Fitting a Helical Minibinder to Bacterial Dihydrofolate Reductase

How can a helix grip a surface where oily and polar groups lie side by side? That was the chemical problem at this site on bacterial dihydrofolate reductase, a stretch of β-strands and neighboring loops. Covering nonpolar side chains can pay well, but covering a charge or an amide costs it its water, and the binder has to offer something in return. We have no binding measurements here: every structure and every outcome was computed.

The target sequence: MKSIVVAYDMERTIGRDNDIPWAGKIPADMRHFKELTEGTSVIMGRNTWDSIPEAYRPLPRRQNIVVSLTQQAFKGALAAQSLEEAFSLAEHEIMVIGGAQIYAQALPLVDRVYATEINTHTEGGDTFFPELPSAEWYVDEAEMHLPEGKNLLPYNFFTYLRHDPLES

The starting minibinder, 85 residues long: NKKEIKKKLIKIAKIILPILKELAKIVVKLLKENGEDEKDIEELYKQMEMYLKKIEKAVEEGEINAFLMYAKKFLPYVKFLVLQQ

Predicted starting complex, target first:
């Protein structure tokens, strides 16, 4: 099974000026991400790899695979020149963790999306996650969260699964 | 057939929509009576209303898949009191 793990707001924003608009505002989402991805093969683009602080990469207890057309070596990670090659290198359950170009390429190929939907608006968002049309996807699990403690924004954890609207 | 099933499901969704609206009001009322924080209640209702608007639009448009998706997203807000026990 191949999955995407992603967080986006009400406009489906995933980035603004090479940053995550809600960074540091929802520590529960970082824990959720860790719980989903530990023991898996995580696949990411070069920009996402570079955005991980050096002290935290490679992401521990996960097979790290970085997709790049030009760079062939990443410290503690496998390099792949395409998403298809990254899939063939994966030794465990596949988790695609970004960025925007990798999400767009992976979305037609995955069976599941673990989405954190953050109920806020981002002014000046420049990077977005594609829509998940109800004709192609349904929500299998839904978990609501109000702001609490260090979590400063309301958010939901949704699990989307693909259904076949063309089966009829 | 599937076309007839979709028509029947939309008719059922039209019956369910006002029940979901009433459930939202009941949840807010019970939280107020239990002395929950007003900011938390306001945020809860804001989130429920957002999904109810999407559910209502899906019913108006006859879009059963959209109705089911947003109903699934809405229901945890109704369970909030039960699941927090």
């Amino acid at each position: 099974m191949k999955s995407i793990v992603v967080a986006y707001d009400m406009e489906r924003t995933i980035g603004r000026d090479n940053d995550i608009p809600w960074a540091g505002k929802i520590p529960a989402d970082m824990r959720h991400f860790k719980e989903l991805t530990e023991g898996t093969s995580v696949i990411m683009g070069r920009n996402t790899w570079d955005s991980i602080p050096e002290a935290y990469r490679p992401l521990p207890r996960r097979q790290n695979i970085v997709v790049s057309l030009t760079q062939q070596a990443f410290k503690g990670a496998l390099a792949a020149q395409s998403l298809e090659e990254a899939f063939s290198l994966a030794e465990h359950e596949i988790m695609v963790i970004g960025g925007a170009q990798i999400y767009a390429q992976a979305l037609p190929l995955v069976d599941r999306v673990y989405a954190t939907e953050i109920n806020t608006h981002t002014e000046g968002g420049d990077t977005f996650f594609p829509e998940l049309p109800s004709a192609e996807w349904y929500v299998d699990e839904a978990e609501m969260h109000l702001p609490e403690g260090k979590n400063l924004l309301p958010y939901n954890f949704f699990t989307y699964l693909r259904h076949d609207p063309l089966e009829s | 057939n599937k076309k007839e099933i979709k028509k029947k499901l939309i008719k059922i969704a039209k019956i369910i929509l006002p029940i979901l609206k009433e459930l939202a009001k009941i949840v807010v009322k019970l939280l107020k009576e239990n002395g929950e924080d007003e900011k938390d209640i306001e945020e809860l209702y804001k989130q429920m209303e957002m999904y109810l608007k999407k559910i209502e639009k899906a019913v108006e448009e006859g879009e059963i898949n959209a109705f089911l998706m947003y109903a699934k997203k809405f229901l945890p807000y109704v369970k909030f009191l039960v699941l927090q026990q």

The binder met the target with its second and third helices. Helix 2 lay along the target's M10, N119, L146, P154 and N156, while helix 3 ran from the target's S134 loop across the strands to M144 and L146. Each design was made from the running best and compared with it.

1. We begin with Q84→R, at the end of the binder's helix 3. Its predicted effect on target engagement was negligible. Neither the glutamine nor the arginine kept up any contact with the target, so the added positive charge apparently had nothing to pair with. The starting design remained the running best.

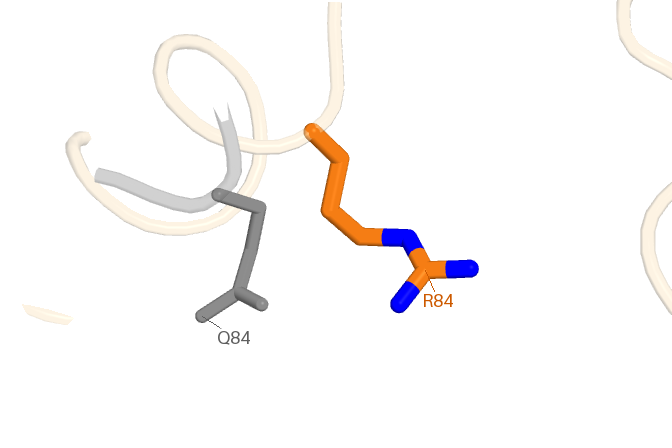
The Q84→R swap, with no target residue near enough to draw; in the close-ups, the old side chain is gray, the new one orange and target residues blue. Each close-up shows one of several predicted models, with close polar atoms joined by dashes; the discussion ignores those that don't recur across predictions.

2. Next came E43→L, in helix 2. The computed verdict was an improved binder. The glutamate had rested against the target's P154, a nonpolar ring with nothing to offer a carboxylate. The leucine leaned on the target's N119 instead, and its neighbors made new contacts: the binder's D40 with P147, and its L44 with M144 and P154. Meanwhile the binder's K73 lost its packing against the target's Y160. Removing a charge probably let this part of the helix settle against the nonpolar patch. L43 was carried forward.

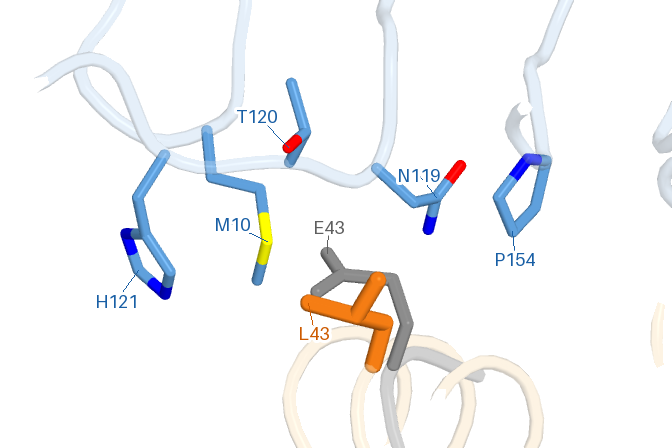
E43→L, with the old binder laid onto the new pose, beside the target's M10, N119, T120, H121 and P154.

3. One helical turn earlier, variant D40→I behaved, in the prediction, as a better binder. The aspartate had touched the target's P147 and P154, and the isoleucine touched the very same prolines. So the partners stayed put while the chemistry changed. A carboxylate pressed against proline rings gives up water without compensation, whereas a hydrocarbon benefits from being covered, and that plausibly accounted for the gain. I40 joined the running best.

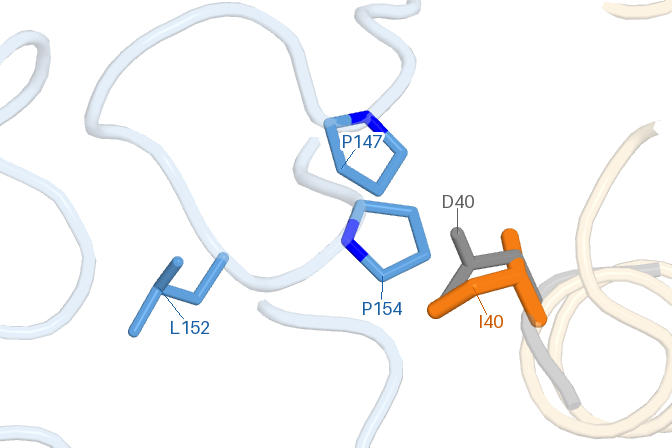
D40→I, shown with the target's P147, L152 and P154.

4. This design made two swaps at once, Q47→E in helix 2 and Y77→F in helix 3. Against the target, it was predicted to perform better than the running best. The glutamine had lain against the target's M10 and N119, while the tyrosine had hydrogen bonded to N119 and N156 and touched M144. Afterwards, the phenylalanine kept only the M144 contact, and the glutamate, still beside M10, took over the hydrogen bonds to both asparagines. A carboxylate is a good acceptor for their amide hydrogens.

There were shifts elsewhere, too. The binder's L43 traded packing against N119 for a backbone hydrogen bond with it, and its K73 regained its packing with Y160. Its L44 left M144, and its K54 lost a salt bridge to the target's E131. The swaps looked complementary, but neither was tested alone, so neither could claim the credit. Both were kept.

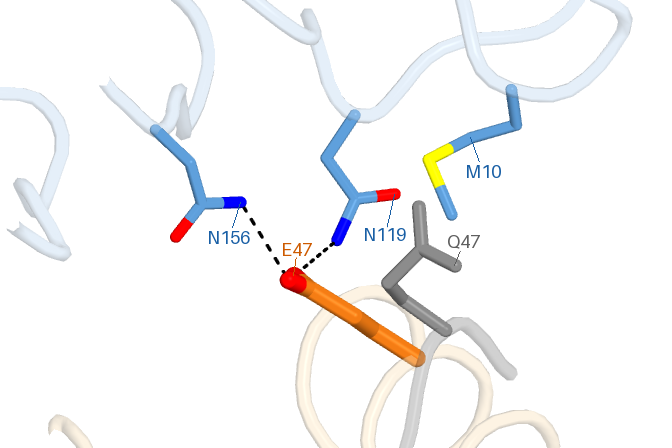
Q47→E, shown with the target's M10, N119 and N156.

5. Now to M69→S, in helix 3. The modelled effect on target engagement was a large reduction. The long, flexible methionine had stretched across the target's S134, W137 and Y160. Serine gave those up, touching V139 and hydrogen bonding to its backbone, and the binder's N65 slipped off S134. A new hydrogen bond, it seemed, was poor compensation for uncovering the aromatic side chains. M69 stayed.

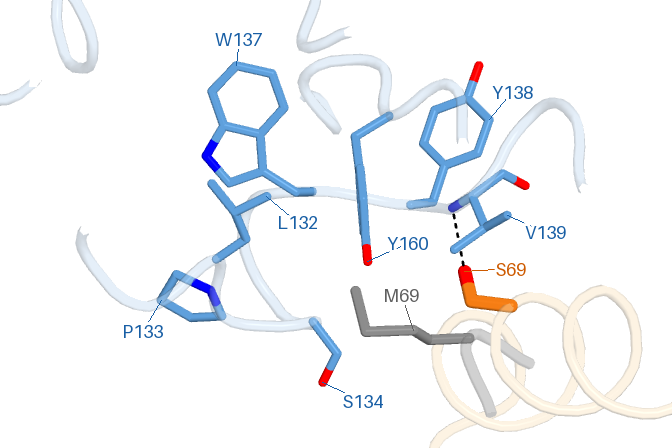
M69→S among the target's L132, P133, S134, W137, Y138, V139 and Y160.

6. Back in helix 2, I40→V received a predicted verdict of equivalent binder. Valine, shorter by a carbon, still met the target's P147 but no longer reached P154. Together with the earlier aspartate, this suggested that being nonpolar mattered more here than touching both prolines. The running best kept I40.

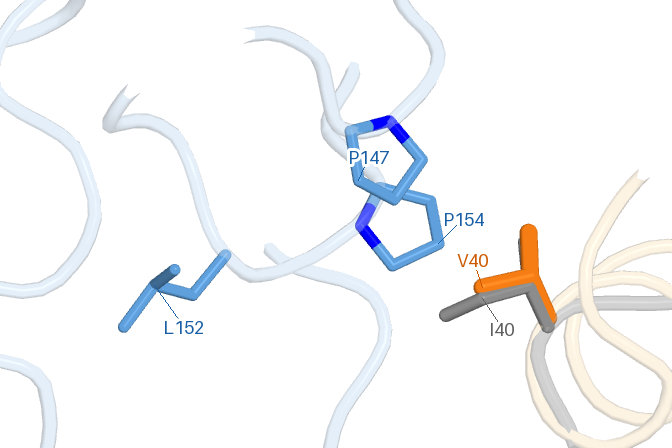
I40→V, shown with the target's P147, L152 and P154.

7. Variant K73→A, in helix 3, was modelled as a severely compromised binder. Consider what the lysine had been doing. Its hydrocarbon stem lay across the target's V139, F158 and Y160, while its charged tip formed a salt bridge with E117 and a hydrogen bond with Y160. Alanine retained only the F158 contact. Among other shifts, the binder's M69 lost W137, and its E47 ended up close to the target's E117, negative beside negative. The lysine had probably both covered the strand surface and balanced that charge, and it was retained.

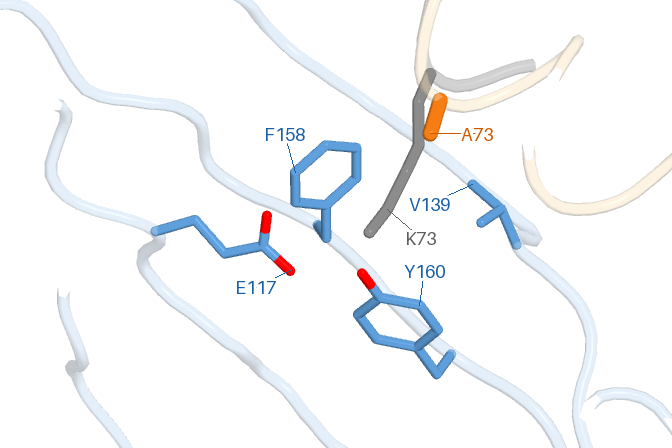
K73→A, shown with the target's E117, V139, F158 and Y160.

8. A turn along helix 3, the P76→S variant was predicted to perform far worse against the target than the running best. You might have expected a helix to welcome the loss of a proline. But this ring had nestled against the target's A142 and M144, and serine held only M144. Although the binder's F80 picked up the target's H145, helix 2 loosened: I40 and L44 lost P154, and E47 lost M10. Proline may have supplied both a compact nonpolar surface and a helix shape that positioned the rest of the interface. The swap was dropped.

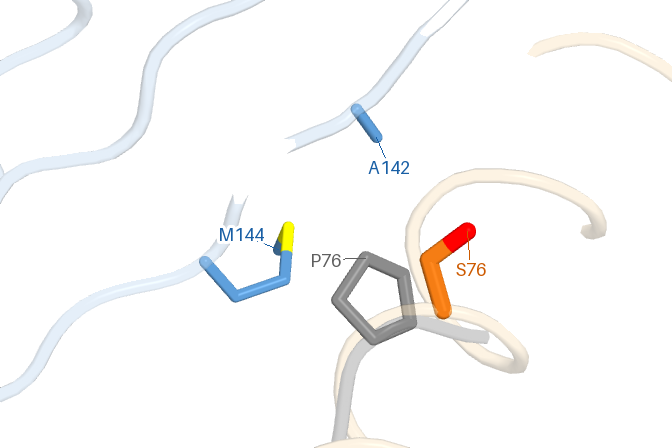
P76→S, shown with the target's A142 and M144.

9. At the same position came P76→R, and predicted target engagement fell sharply. The arginine merely grazed the target's D140, E141, A142 and M144, forming no salt bridge despite the nearby acids. The binder's K72 shifted its hydrogen bond from the backbone of D140 to that of V139, and I40 again lost P154. A restored salt bridge between the binder's K54 and the target's E131 did not make up the difference. A small polar residue and a long charged one had both fallen short, consistent with a need for proline's particular shape. P76 remained.

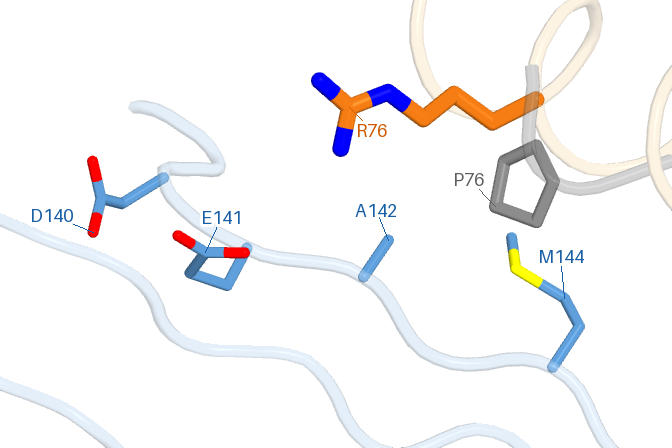
P76→R, shown with the target's D140, E141, A142 and M144.

10. For Y51→G, in helix 2, the computed verdict was a heavily impaired binder. In the running best, the tyrosine only brushed the target's N156 and F158, and glycine made no lasting contact. Nearby, the binder's E47 lost M10, and the backbone hydrogen bond between its L43 and N119 gave way to simple packing. So light a direct contact hardly explained so large a drop. The ring may have braced neighboring side chains, and glycine also tends to destabilize helices. Y51 was kept.

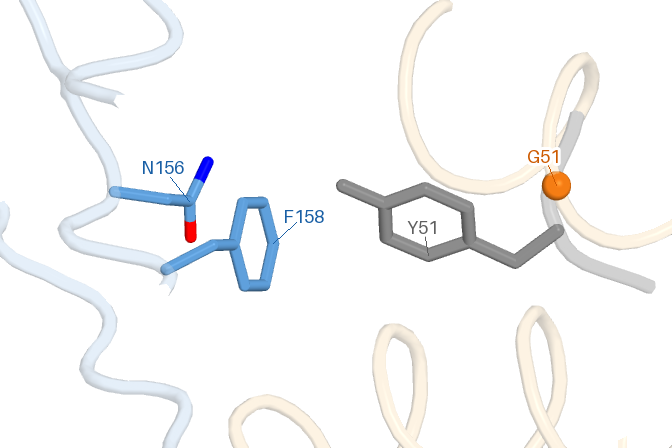
Y51→G, shown with the target's N156 and F158.

11. Variant L43→K, also in helix 2, behaved in the model as a much weaker binder. Yet lysine kept both the backbone hydrogen bond to the target's N119 and the contact with P154. The only loss was the binder's K73 packing against Y160, which had also accompanied the gain in design 2, so the contacts did not explain the result. Since leucine had now outdone both a negative and a positive residue, the likely cost was holding a charge against this patch. L43 stayed.

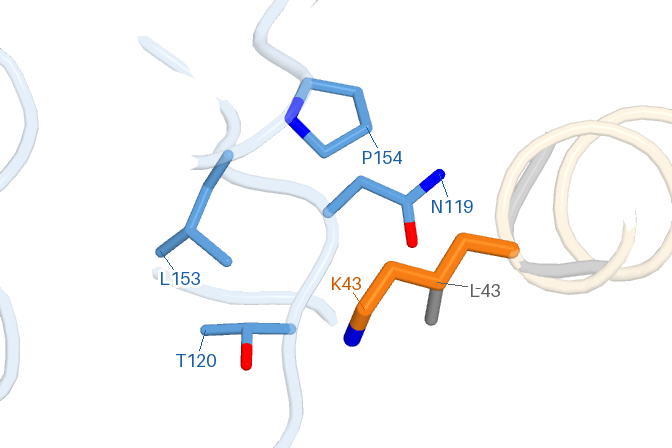
L43→K, shown with the target's N119, T120, L153 and P154.

12. The next design combined I40→F in helix 2 with K73→F in helix 3. Against the target, its predicted performance was far below the running best. The binder could not be placed reliably, so we cannot say what either ring touched. Phenylalanine could not have reproduced the lysine's salt bridge to the target's E117, and it may have been too bulky beside the target's P147 and P154, where isoleucine had sat. The blame could not be divided, and neither swap was adopted.

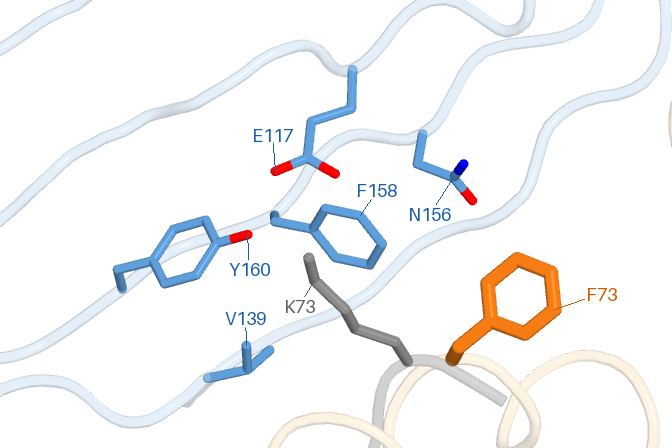
K73→F, with the variant laid onto the earlier design's pose, beside the target's E117, V139, N156, F158 and Y160.

13. Then came Y51→I, in helix 2. The computed effect on target engagement was a clear reduction, though milder than with glycine. Isoleucine lost the tyrosine's light touch on the target's N156 and F158. Once again the binder's E47 came away from M10, and its K73 stopped packing against Y160. Nonpolar bulk perhaps replaced part of the tyrosine's support, without matching the reach of its ring. The running best was unchanged.

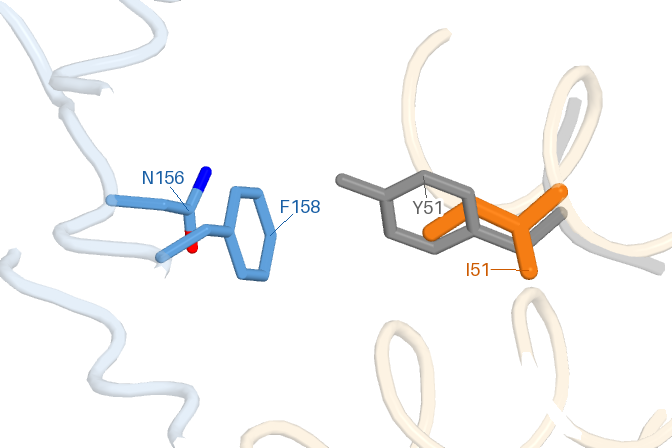
Y51→I, shown with the target's N156 and F158.

14. For E36→I, in the loop before helix 2, the predicted verdict was a binder on par with the running best. Both side chains only skimmed the target's L146. Trading an acid for a hydrocarbon had helped at positions 40 and 43, but this residue was presumably too exposed to water for the exchange to matter. E36 stayed.

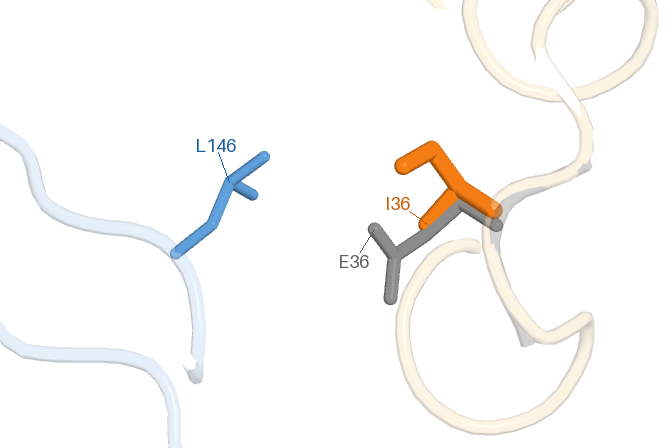
E36→I, shown with the target's L146.

15. Variant K72→P, in helix 3, behaved as a weaker binder in the prediction. The lysine had rested on the target's V139 and hydrogen bonded to the backbone of D140. Proline kept the V139 contact but had no donor for that bond. The binder's N65, M69 and P76 picked up the target's A135, L132 and E143, respectively, while its L44 lost P154. The missing hydrogen bond, a distorted helix, or both could have been responsible. K72 was retained.

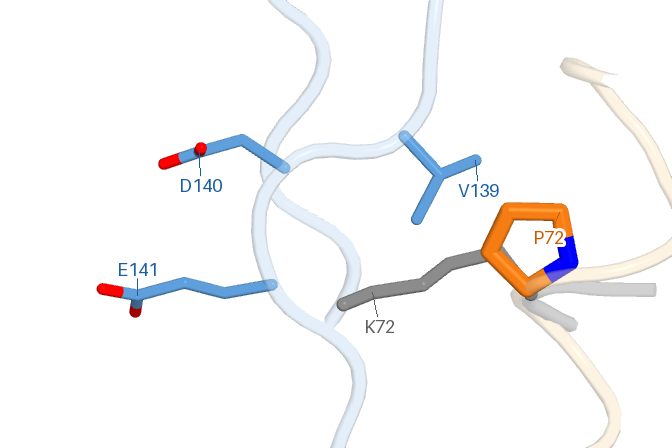
K72→P, shown with the target's V139, D140 and E141.

The best design overall was therefore design 4, carrying D40→I, E43→L, Q47→E and Y77→F. It was predicted to bind far better than the start, with a confidently modelled interface.

Its sequence: NKKEIKKKLIKIAKIILPILKELAKIVVKLLKENGEDEKIIELLYKEMEMYLKKIEKAVEEGEINAFLMYAKKFLPFVKFLVLQQ

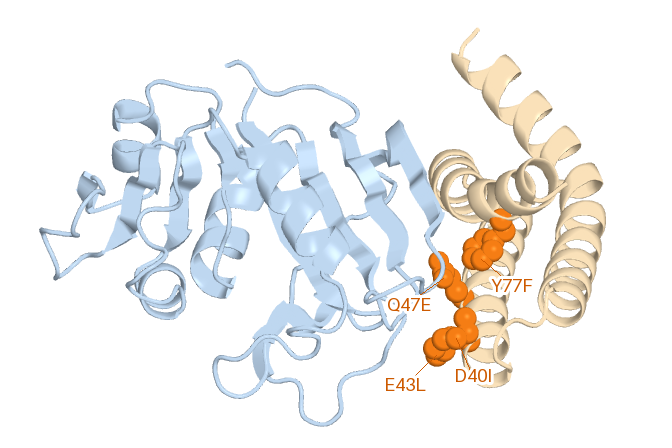
The final complex, with the target pale blue, the binder pale orange and the side chains that differ from the start as orange spheres.

So what did this target want? On the binder's helix 2, the predictions favored nonpolar side chains against the target's P147 and P154: isoleucine or valine at 40, and leucine at 43. They favored E47, hydrogen bonding to the target's N119 and N156, together with F77 against M144, though only as a pair. They also preferred tyrosine at 51, despite its slight contact.

On helix 3, they favored a long nonpolar M69 over the target's W137 and Y160, a donor such as K72 for the backbone of D140, and the compact P76 against A142 and M144. K73 suited the mixed surface especially well, with a stem to cover the strands and a charge to meet E117. The binder's L44, M50, N65, A66 and F80 also contributed contacts, but were never varied.

The predictions argued against charges at binder positions 40 and 43, shortening 51, 69 or 73, putting polar residues at 76, and introducing proline at 72. The swaps at 36 and 84, on the fringes, made little computed difference.